User: What surface does the binder cover on this target, a polymerase beta nucleotidyltransferase domain-containing protein from Acidobacteriota?

The target sequence is: MVPIEELRRVLEDTPGVRLAVVFGSAVRGTARPDSDIDLGVSVEPGTERPSTLEVALARAAGRPVDLVWLDDAPPLLRFEIARDGLVLVARDRHGWADFRARAMIDWWDWAPTARMMHAAMSVRLREEAGHGPA

The starting binder, a 93-residue minibinder, is: SLFSESDYADNPAEFAESLYDYLAETVSREFAAEVMDEDLVREFLDMMADVEDEFDEDDFEIYMEAFIEALARRAAKKGVELDAEELKERFLQ

Predicted complex (target, then binder):
């Protein structure tokens, strides 16, 4: 279970945080209770990224938090966050929608070869895991 | 408009058919078919379905504008010029 309220409290008390999103296995319901928490954060333009934020989040959560700055995230990661992420903080009225839209545009523009290689790898991984879905 | 936010949520097949018809008429059947075969239409419809319990009219516009921009970029890569403003007028009413 993700300690949502504890994380949200730290994020809301951190000046400049514009958007914060939990993603990865914690959101998909496949994480163990002691798994690292993947958290994406963006700050207002012109705001320094708080260097102590990851530690503060880990203390509040009682377990490690892997902080990703959303503005630095590569297209595939941003697409996965947009598809599956759980929003904790959105200071701008449209901040989440803007993030998802931009992530989808960048993913849709990603070179067809890279998407084909990603799709082929996913099929191979299901075959190696055995039976795949029925 | 045929494509109000409630129409998209309740009838994605109708949206897809209207989009195909528009692109086939304004560009070509080949381009329309290529768009419908790509992940972009499916991923857009999936994104719209995911906002079912907190749908906001302004958020719908943001997603639709992104989709229209992506269509225009795809067309431009193929040497086809789509009028993004015309698309917005047609599909965001």
């Amino acid at each position: 279970m993700v300690p949502i309220e504890e994380l949200r409290r730290v994020l809301e008390d951190t000046p400049g945080v514009r958007l914060a999103v939990v993603f990865g296995s914690a959101v998909r319901g496949t994480a163990r209770p002691d798994s690292d928490i993947d958290l994406g954060v963006s700050v207002e333009p012109g705001t320094e990224r708080p260097s102590t934020l990851e530690v503060a989040l880990a203390r509040a959560a009682g377990r490690p938090v892997d902080l990703v700055w959303l503005d630095d995230a590569p297209p595939l990661l941003r697409f996965e966050i947009a598809r599956d992420g759980l929003v904790l903080v959105a200071r701008d009225r449209h901040g989440w929608a803007d993030f998802r839209a931009r992530a989808m545009i960048d993913w849709w523009d990603w070179a067809p070869t890279a998407r084909m290689m990603h799709a082929a790898m996913s099929v191979r991984l299901r075959e190696e895991a055995g039976h795949g879905p029925a | 408009s045929l494509f109000s936010e409630s129409d998209y949520a309740d009838n994605p097949a109708e949206f897809a058919e209207s989009l195909y018809d528009y692109l086939a008429e304004t560009v070509s059947r080949e381009f329309a078919a290529e768009v419908m075969d790509e992940d972009l239409v499916r991923e857009f419809l999936d994104m719209m379905a995911d906002v079912e319990d907190e749908f906001d009219e302004d958020d719908f516009e943001i997603y639709m504008e992104a989709f229209i921009e992506a269509l225009a970029r795809r067309a431009a890569k193929k040497g086809v010029e789509l009028d993004a403003e015309e698309l917005k007028e047609r599909f965001l009413q």

Advisor: It covers a mostly helical face, running from target H94 past A97, R100, M104 and I105 to W108 and D109, with F79 alongside. Binder helices 3 and 4 lie against this mix of hydrophobic and charged side chains. Every structure and binding outcome here comes from computation, with no experimental measurement behind it.

User: Taking that binder as the baseline, what does swapping in I62L do?

Advisor: Computed binding goes down sharply. Binder I62, in helix 4, rests against target H94 and A97, and the mutant has no reliable pose. Leucine is the same size but branches differently, so shape may matter, though the contacts cannot confirm that.

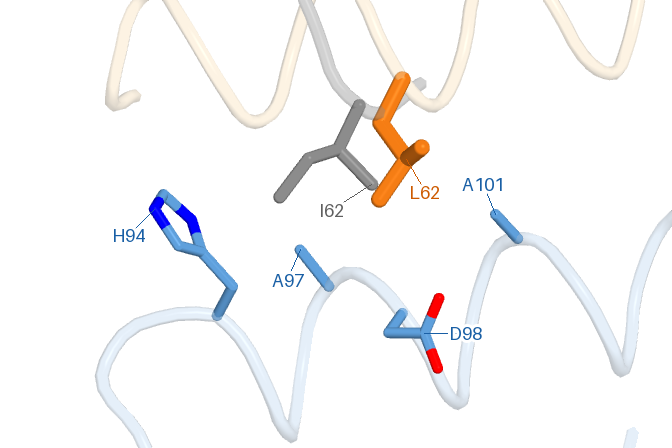
I62L near target H94, A97, D98 and A101, with the old side chain gray, the new one orange and target residues blue. In every panel, a dashed line is a polar contact in that particular model; the text goes by what most predictions agree on, which may be fewer bonds.

User: What about F60A?

Advisor: It is predicted to be beneficial and becomes the baseline. Neither side chain at this helix 4 position keeps contact with the target. Elsewhere, binder D39 gains a salt bridge to target R115, and binder R73 one to target D106. Removing the ring may let the helices settle differently.

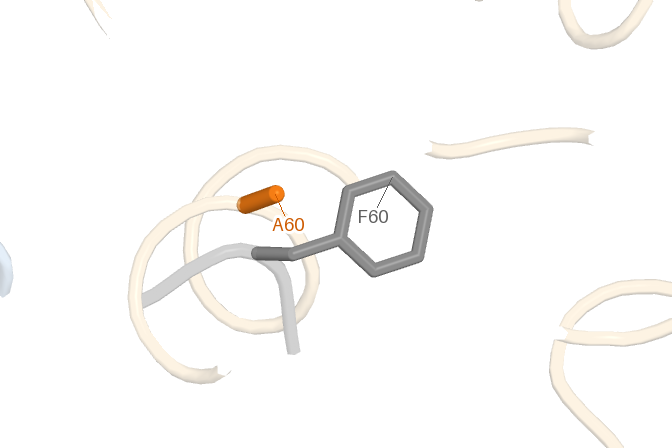
F60A, with no target residue near enough to draw.

User: And M47F+R73Q?

Advisor: This mutant scores far below the baseline, with no trustworthy pose. In helix 3, M47 lies against target A82, R100 and M104; in helix 4, R73 pairs with target D106 and D109. Glutamine cannot make those salt bridges, a plausible cost, but the swaps are not separated.

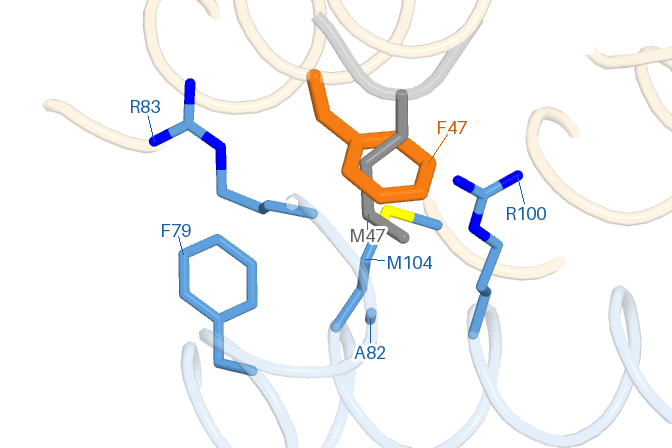
M47F beside target F79, A82, R83, R100 and M104.

User: How does M47G+K77A fare?

Advisor: The modelled interaction gets much weaker, and the binder's placement becomes uncertain. Glycine removes the side chain covering target A82, R100 and M104, and favors helices poorly. Alanine cannot keep the salt bridge from helix 4's K77 to target D109. Either loss could matter.

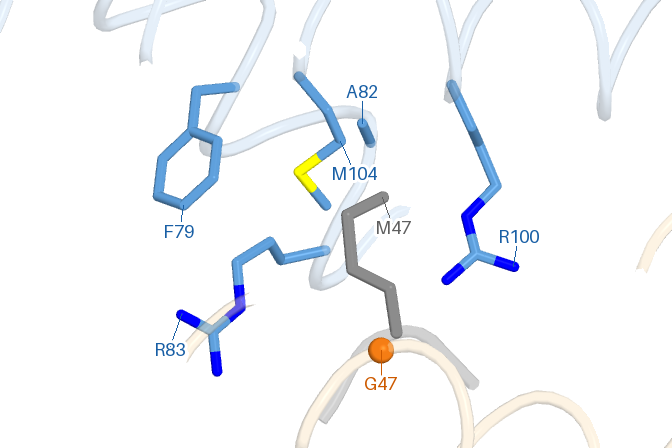
M47G with target F79, A82, R83, R100 and M104.

User: What happens with Y63F+R73Q?

Advisor: The pair is predicted to destabilize the complex greatly, leaving no dependable pose. Binder Y63, in helix 4, touches target A97 and hydrogen-bonds to R100. Phenylalanine lacks its hydroxyl, while glutamine again removes R73's charge, so neither can be singled out.

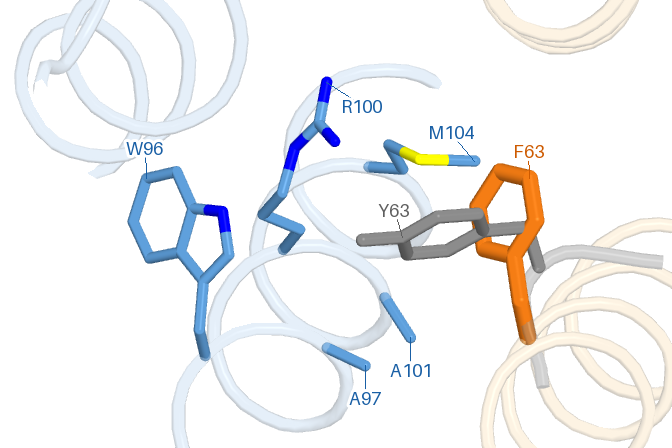
Y63F laid onto the earlier pose, near target W96, A97, R100 and M104.

User: And M47F+Y63V?

Advisor: Computed binding falls steeply, again without a credible pose. Both original side chains touch target R100, so one patch changes from two sides. Valine has neither tyrosine's reach nor its hydroxyl, which may be the problem, but M47F remains entangled with it.

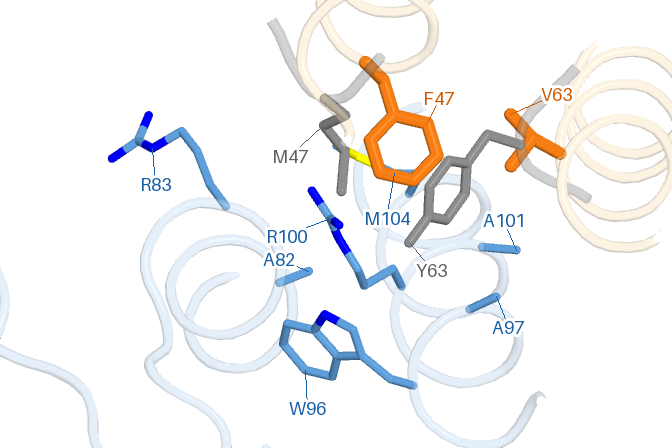
M47F+Y63V around target A82, R83, A97, R100 and M104.

User: What does D46E+D58E do?

Advisor: The modelled interaction gets stronger, and both swaps carry forward. In helix 4, D58 only grazes target R93 and H94, whereas the longer E58 makes a salt bridge to R93 and a hydrogen bond to H94. Position 46, in helix 3, has no lasting contact either way. Extra reach at 58 is a likely explanation, though it is not isolated.

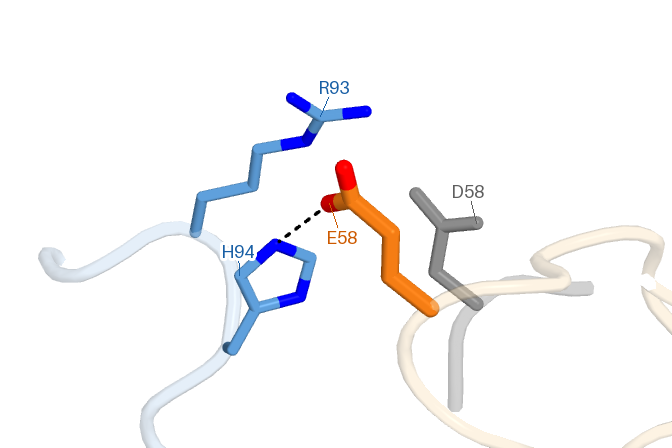
D58E beside target R93 and H94.

User: How about F44M+E58D?

Advisor: It is predicted to be strongly deleterious. Back as aspartate, binder 58 still touches target H94 but loses its hydrogen bond and salt bridge, although binder D56 picks up target R93. In helix 3, M44 meets target W108 as F44 did, but without an aromatic ring. Both changes may contribute.

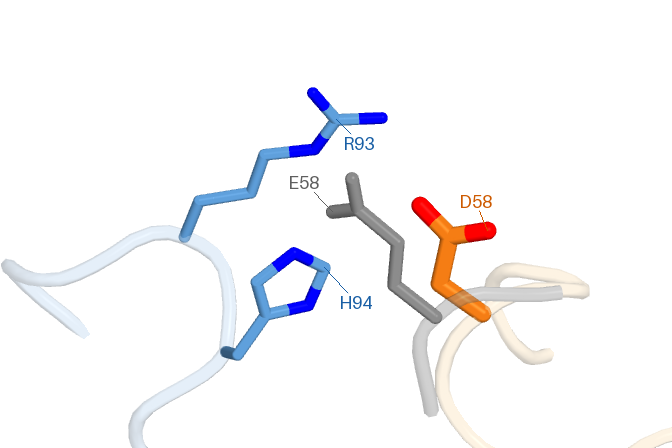
E58D next to target R93 and H94.

User: What about E46W?

Advisor: This mutant scores far below the baseline. Binder E46 has no persistent contact, and tryptophan adds packing against target R83. That does not explain the drop, though a bulky neutral ring may suit this arginine's surroundings less well than an acid.

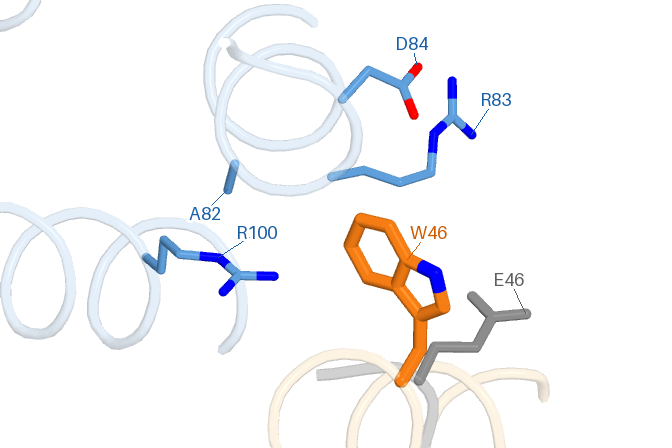
E46W near target A82, R83, D84 and R100.

User: And F3L+L40M?

Advisor: Computed binding goes up, making this the baseline. Binder position 3 is in a loop with no regular target contact. In helix 3, M40 lies on target W108 as L40 did, and binder D56 gains a salt bridge to target R93. Flexible methionine may fit the indole better, but neither swap is tested alone.

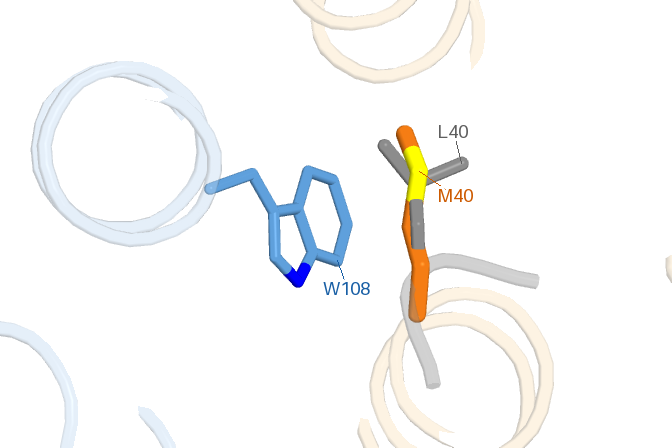
L40M against target W108.

User: What comes of D56N+R74Y?

Advisor: The modelled interaction gets far weaker. Asparagine loses the salt bridge from the binder's loop to target R93. In helix 4, tyrosine keeps R74's contact with target P112 but drops its hydrogen bond to the W108 backbone. Binder D59 also loses its hydrogen bond to target H94. These losses apparently outweigh any relief from removing a positive charge near target R115.

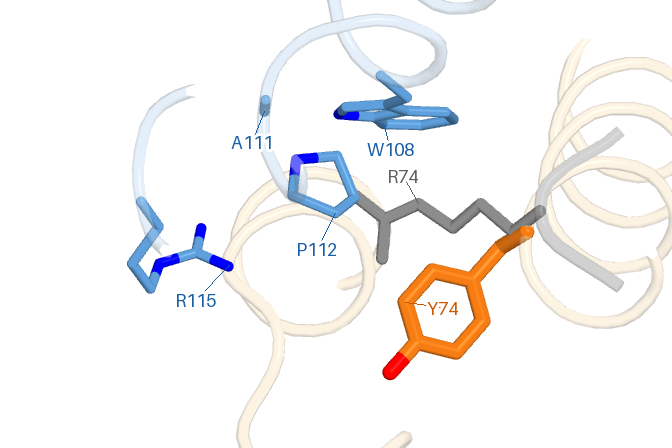
R74Y with target W108, A111, P112 and R115.

User: How does M47F+Q93N do?

Advisor: It is predicted to stabilize the complex, and both swaps join the baseline. Binder 93, the terminal residue, makes no steady contact. F47 keeps methionine's contacts with target A82 and M104 and adds R83 and R100, plausibly because a broad ring covers arginine stems well. Binder E46 and D50 now pair with target R83, D50 leaving R100, and binder F44 reaches target M104. The earlier drops with M47F may therefore reflect its partner swaps or the different baseline.

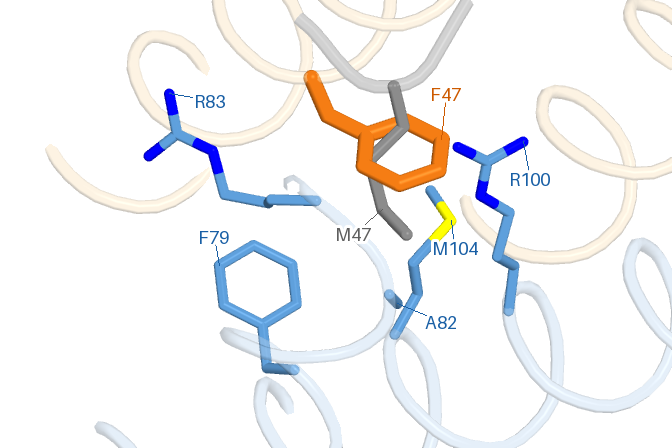
M47F among target F79, A82, R83, R100 and M104.

User: What about I62K?

Advisor: The swap is predicted to be neutral, so the baseline stays. Lysine keeps isoleucine's contact with target A97, adds A101 and forms a salt bridge to D98, without net gain. Given the leucine result, this position may accept a flexible chain more readily than different branching, though the baselines differ.

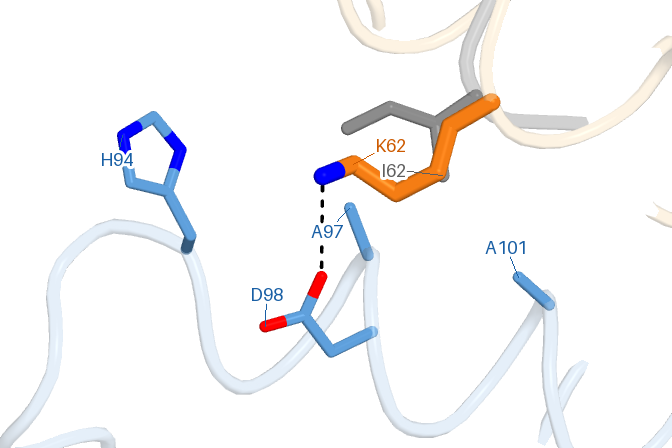
I62K near target H94, A97, D98 and A101.

User: And D50R?

Advisor: Computed binding barely moves, and the swap is not kept. In helix 3, D50 pairs with target R83; arginine instead lies along R83 and pairs with target D84, also hydrogen-bonding to its backbone. Binder E46 loses its bridge to R83, so the gains and losses seem to cancel.

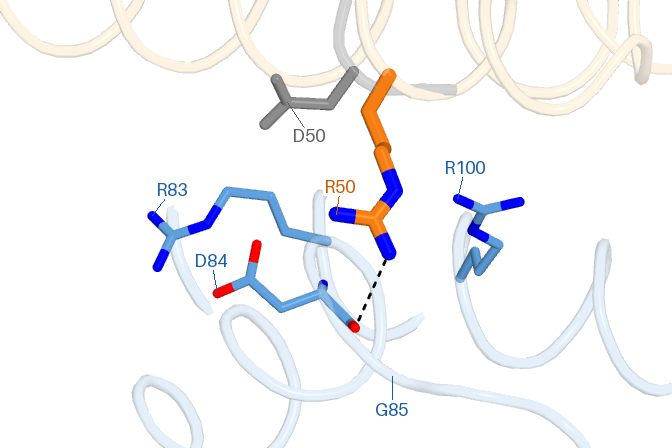
D50R beside target R83, D84, G85 and R100.

User: What does D59F+I62K do?

Advisor: It scores far below the baseline, and the pose changes. In helix 4, D59 touches target A97, while F59 touches both H94 and A97. Binder K62 pairs with target D98 but sits near positive R102. Since I62K alone is neutral, suspicion falls on the bulky F59 or the combination.

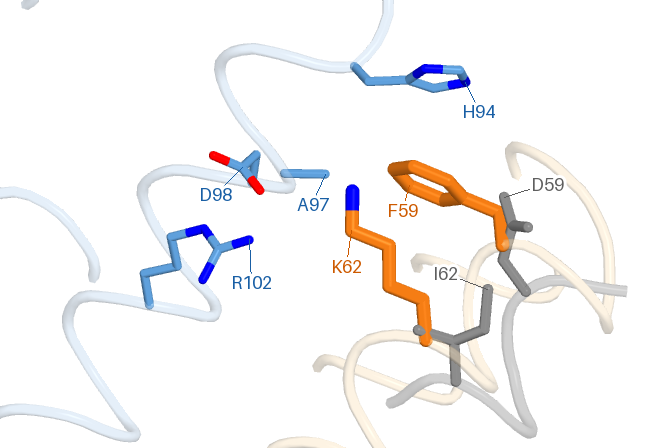
D59F+I62K with the old binder laid onto the new pose, near target H94, A97, D98 and R102.

User: How about L2P+E54N?

Advisor: The modelled interaction gets weaker. Binder position 2, in a loop, has no sustained contact before or after. E54, in helix 3, forms a salt bridge to target R100 that asparagine loses, and binder D50's bridge to target R83 also goes. Lost charge pairing is plausible, though proline could contribute.

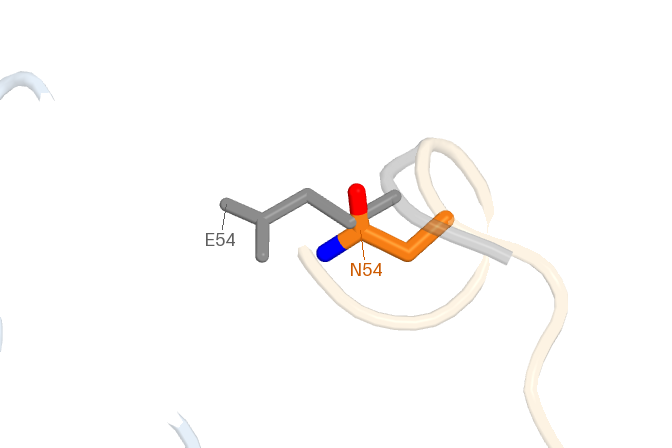
E54N with the old binder laid onto the new pose, and no target residue near enough to draw.

User: And E54M?

Advisor: Computed binding goes down a long way. Methionine loses the bridge to target R100 and finds no replacement. Binder E46 and D50 both release target R83, although binder F47 gains target F79. With two neutral replacements now scoring lower, the acid at 54 appears to steady this charged patch.

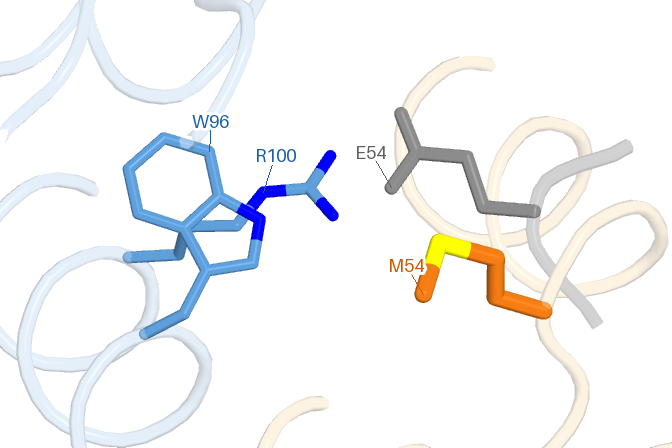
E54M near target W96 and R100.

User: What happens with D56E?

Advisor: It scores level with the baseline and is not adopted. This binder loop residue no longer holds target R93 in the baseline, and glutamate finds no stable partner either. The charge is kept, and the extra length seems to offer nothing.

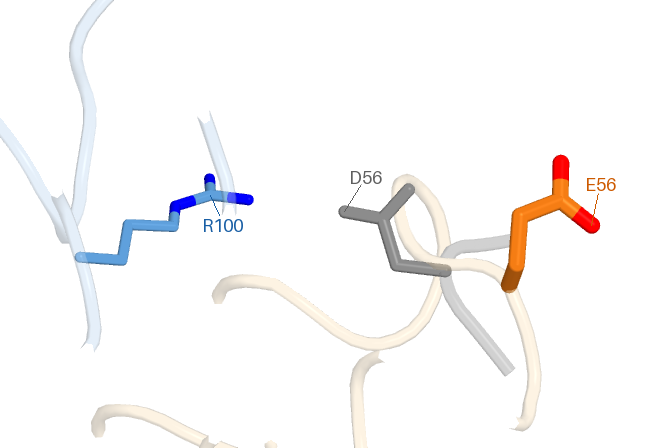
D56E with target R100.

User: And F44Y+V51I?

Advisor: The pair is predicted to be neutral, leaving the baseline unchanged. Binder Y44 covers target M104 and W108 just as phenylalanine does, suggesting room for a hydroxyl. In helix 3, V51 rests on target R100, which the larger isoleucine only brushes.

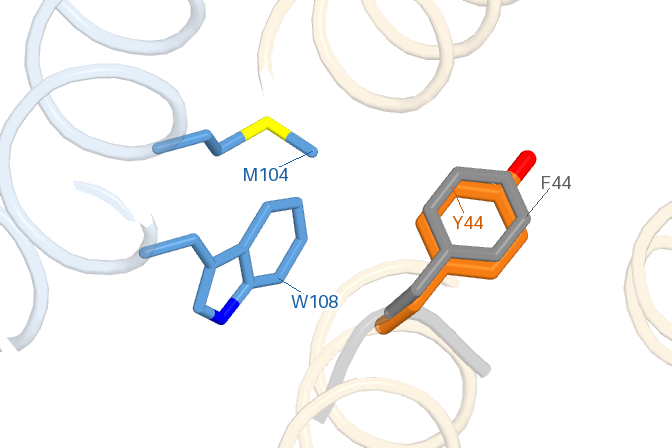
F44Y against target M104 and W108.

User: Which design comes out best overall?

Advisor: The one carrying F3L+L40M+D46E+M47F+D58E+F60A+Q93N. It scores far above the start, with a confidently predicted interface.

Its sequence is: SLLSESDYADNPAEFAESLYDYLAETVSREFAAEVMDEDMVREFLEFMADVEDEFDEEDAEIYMEAFIEALARRAAKKGVELDAEELKERFLN

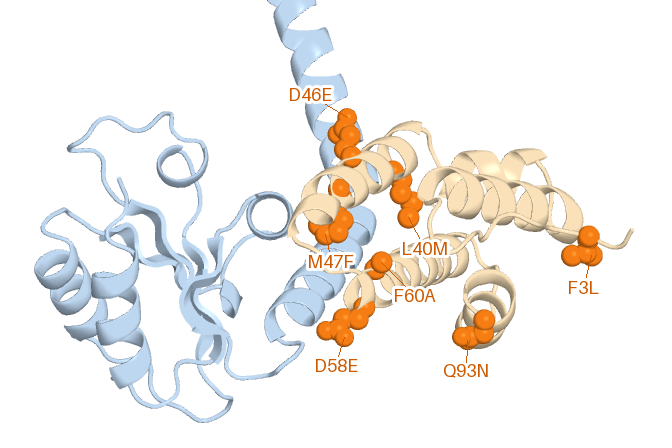
The final complex, with the target pale blue, the binder pale orange and side chains that differ from the start as orange spheres.

User: So what does this target want from a binder?

Advisor: The predictions favor a hydrophobic center with matched charges around it. Binder M40, F67, A70 and an aromatic residue at 44 cover target W108, while binder E43 hydrogen-bonds to target W107 and W108. Binder F47 spans target A82, R83, R100 and M104, and binder Y63 adds packing and a hydrogen bond to R100.

Around that center, acids face the target's arginines: binder E54 pairs with R100, E46 and D50 with R83, and D39 and E43 with R115. Of these, E54 has the clearest support, while position 50 also accepts arginine. Binder R73 and K77 meet target D106 and D109, and binder R74 holds the target W108 backbone, though these three are only changed in pairs. Glutamate is favored at binder 58, also on paired evidence, and its contacts do not persist in the final model.

The predictions argue against neutral residues at binder 54, tryptophan at 46 and leucine at 62. Less certainly, they disfavor glycine at 47, phenylalanine at 59 and replacing Y63. Added contacts alone do not guarantee stronger computed binding.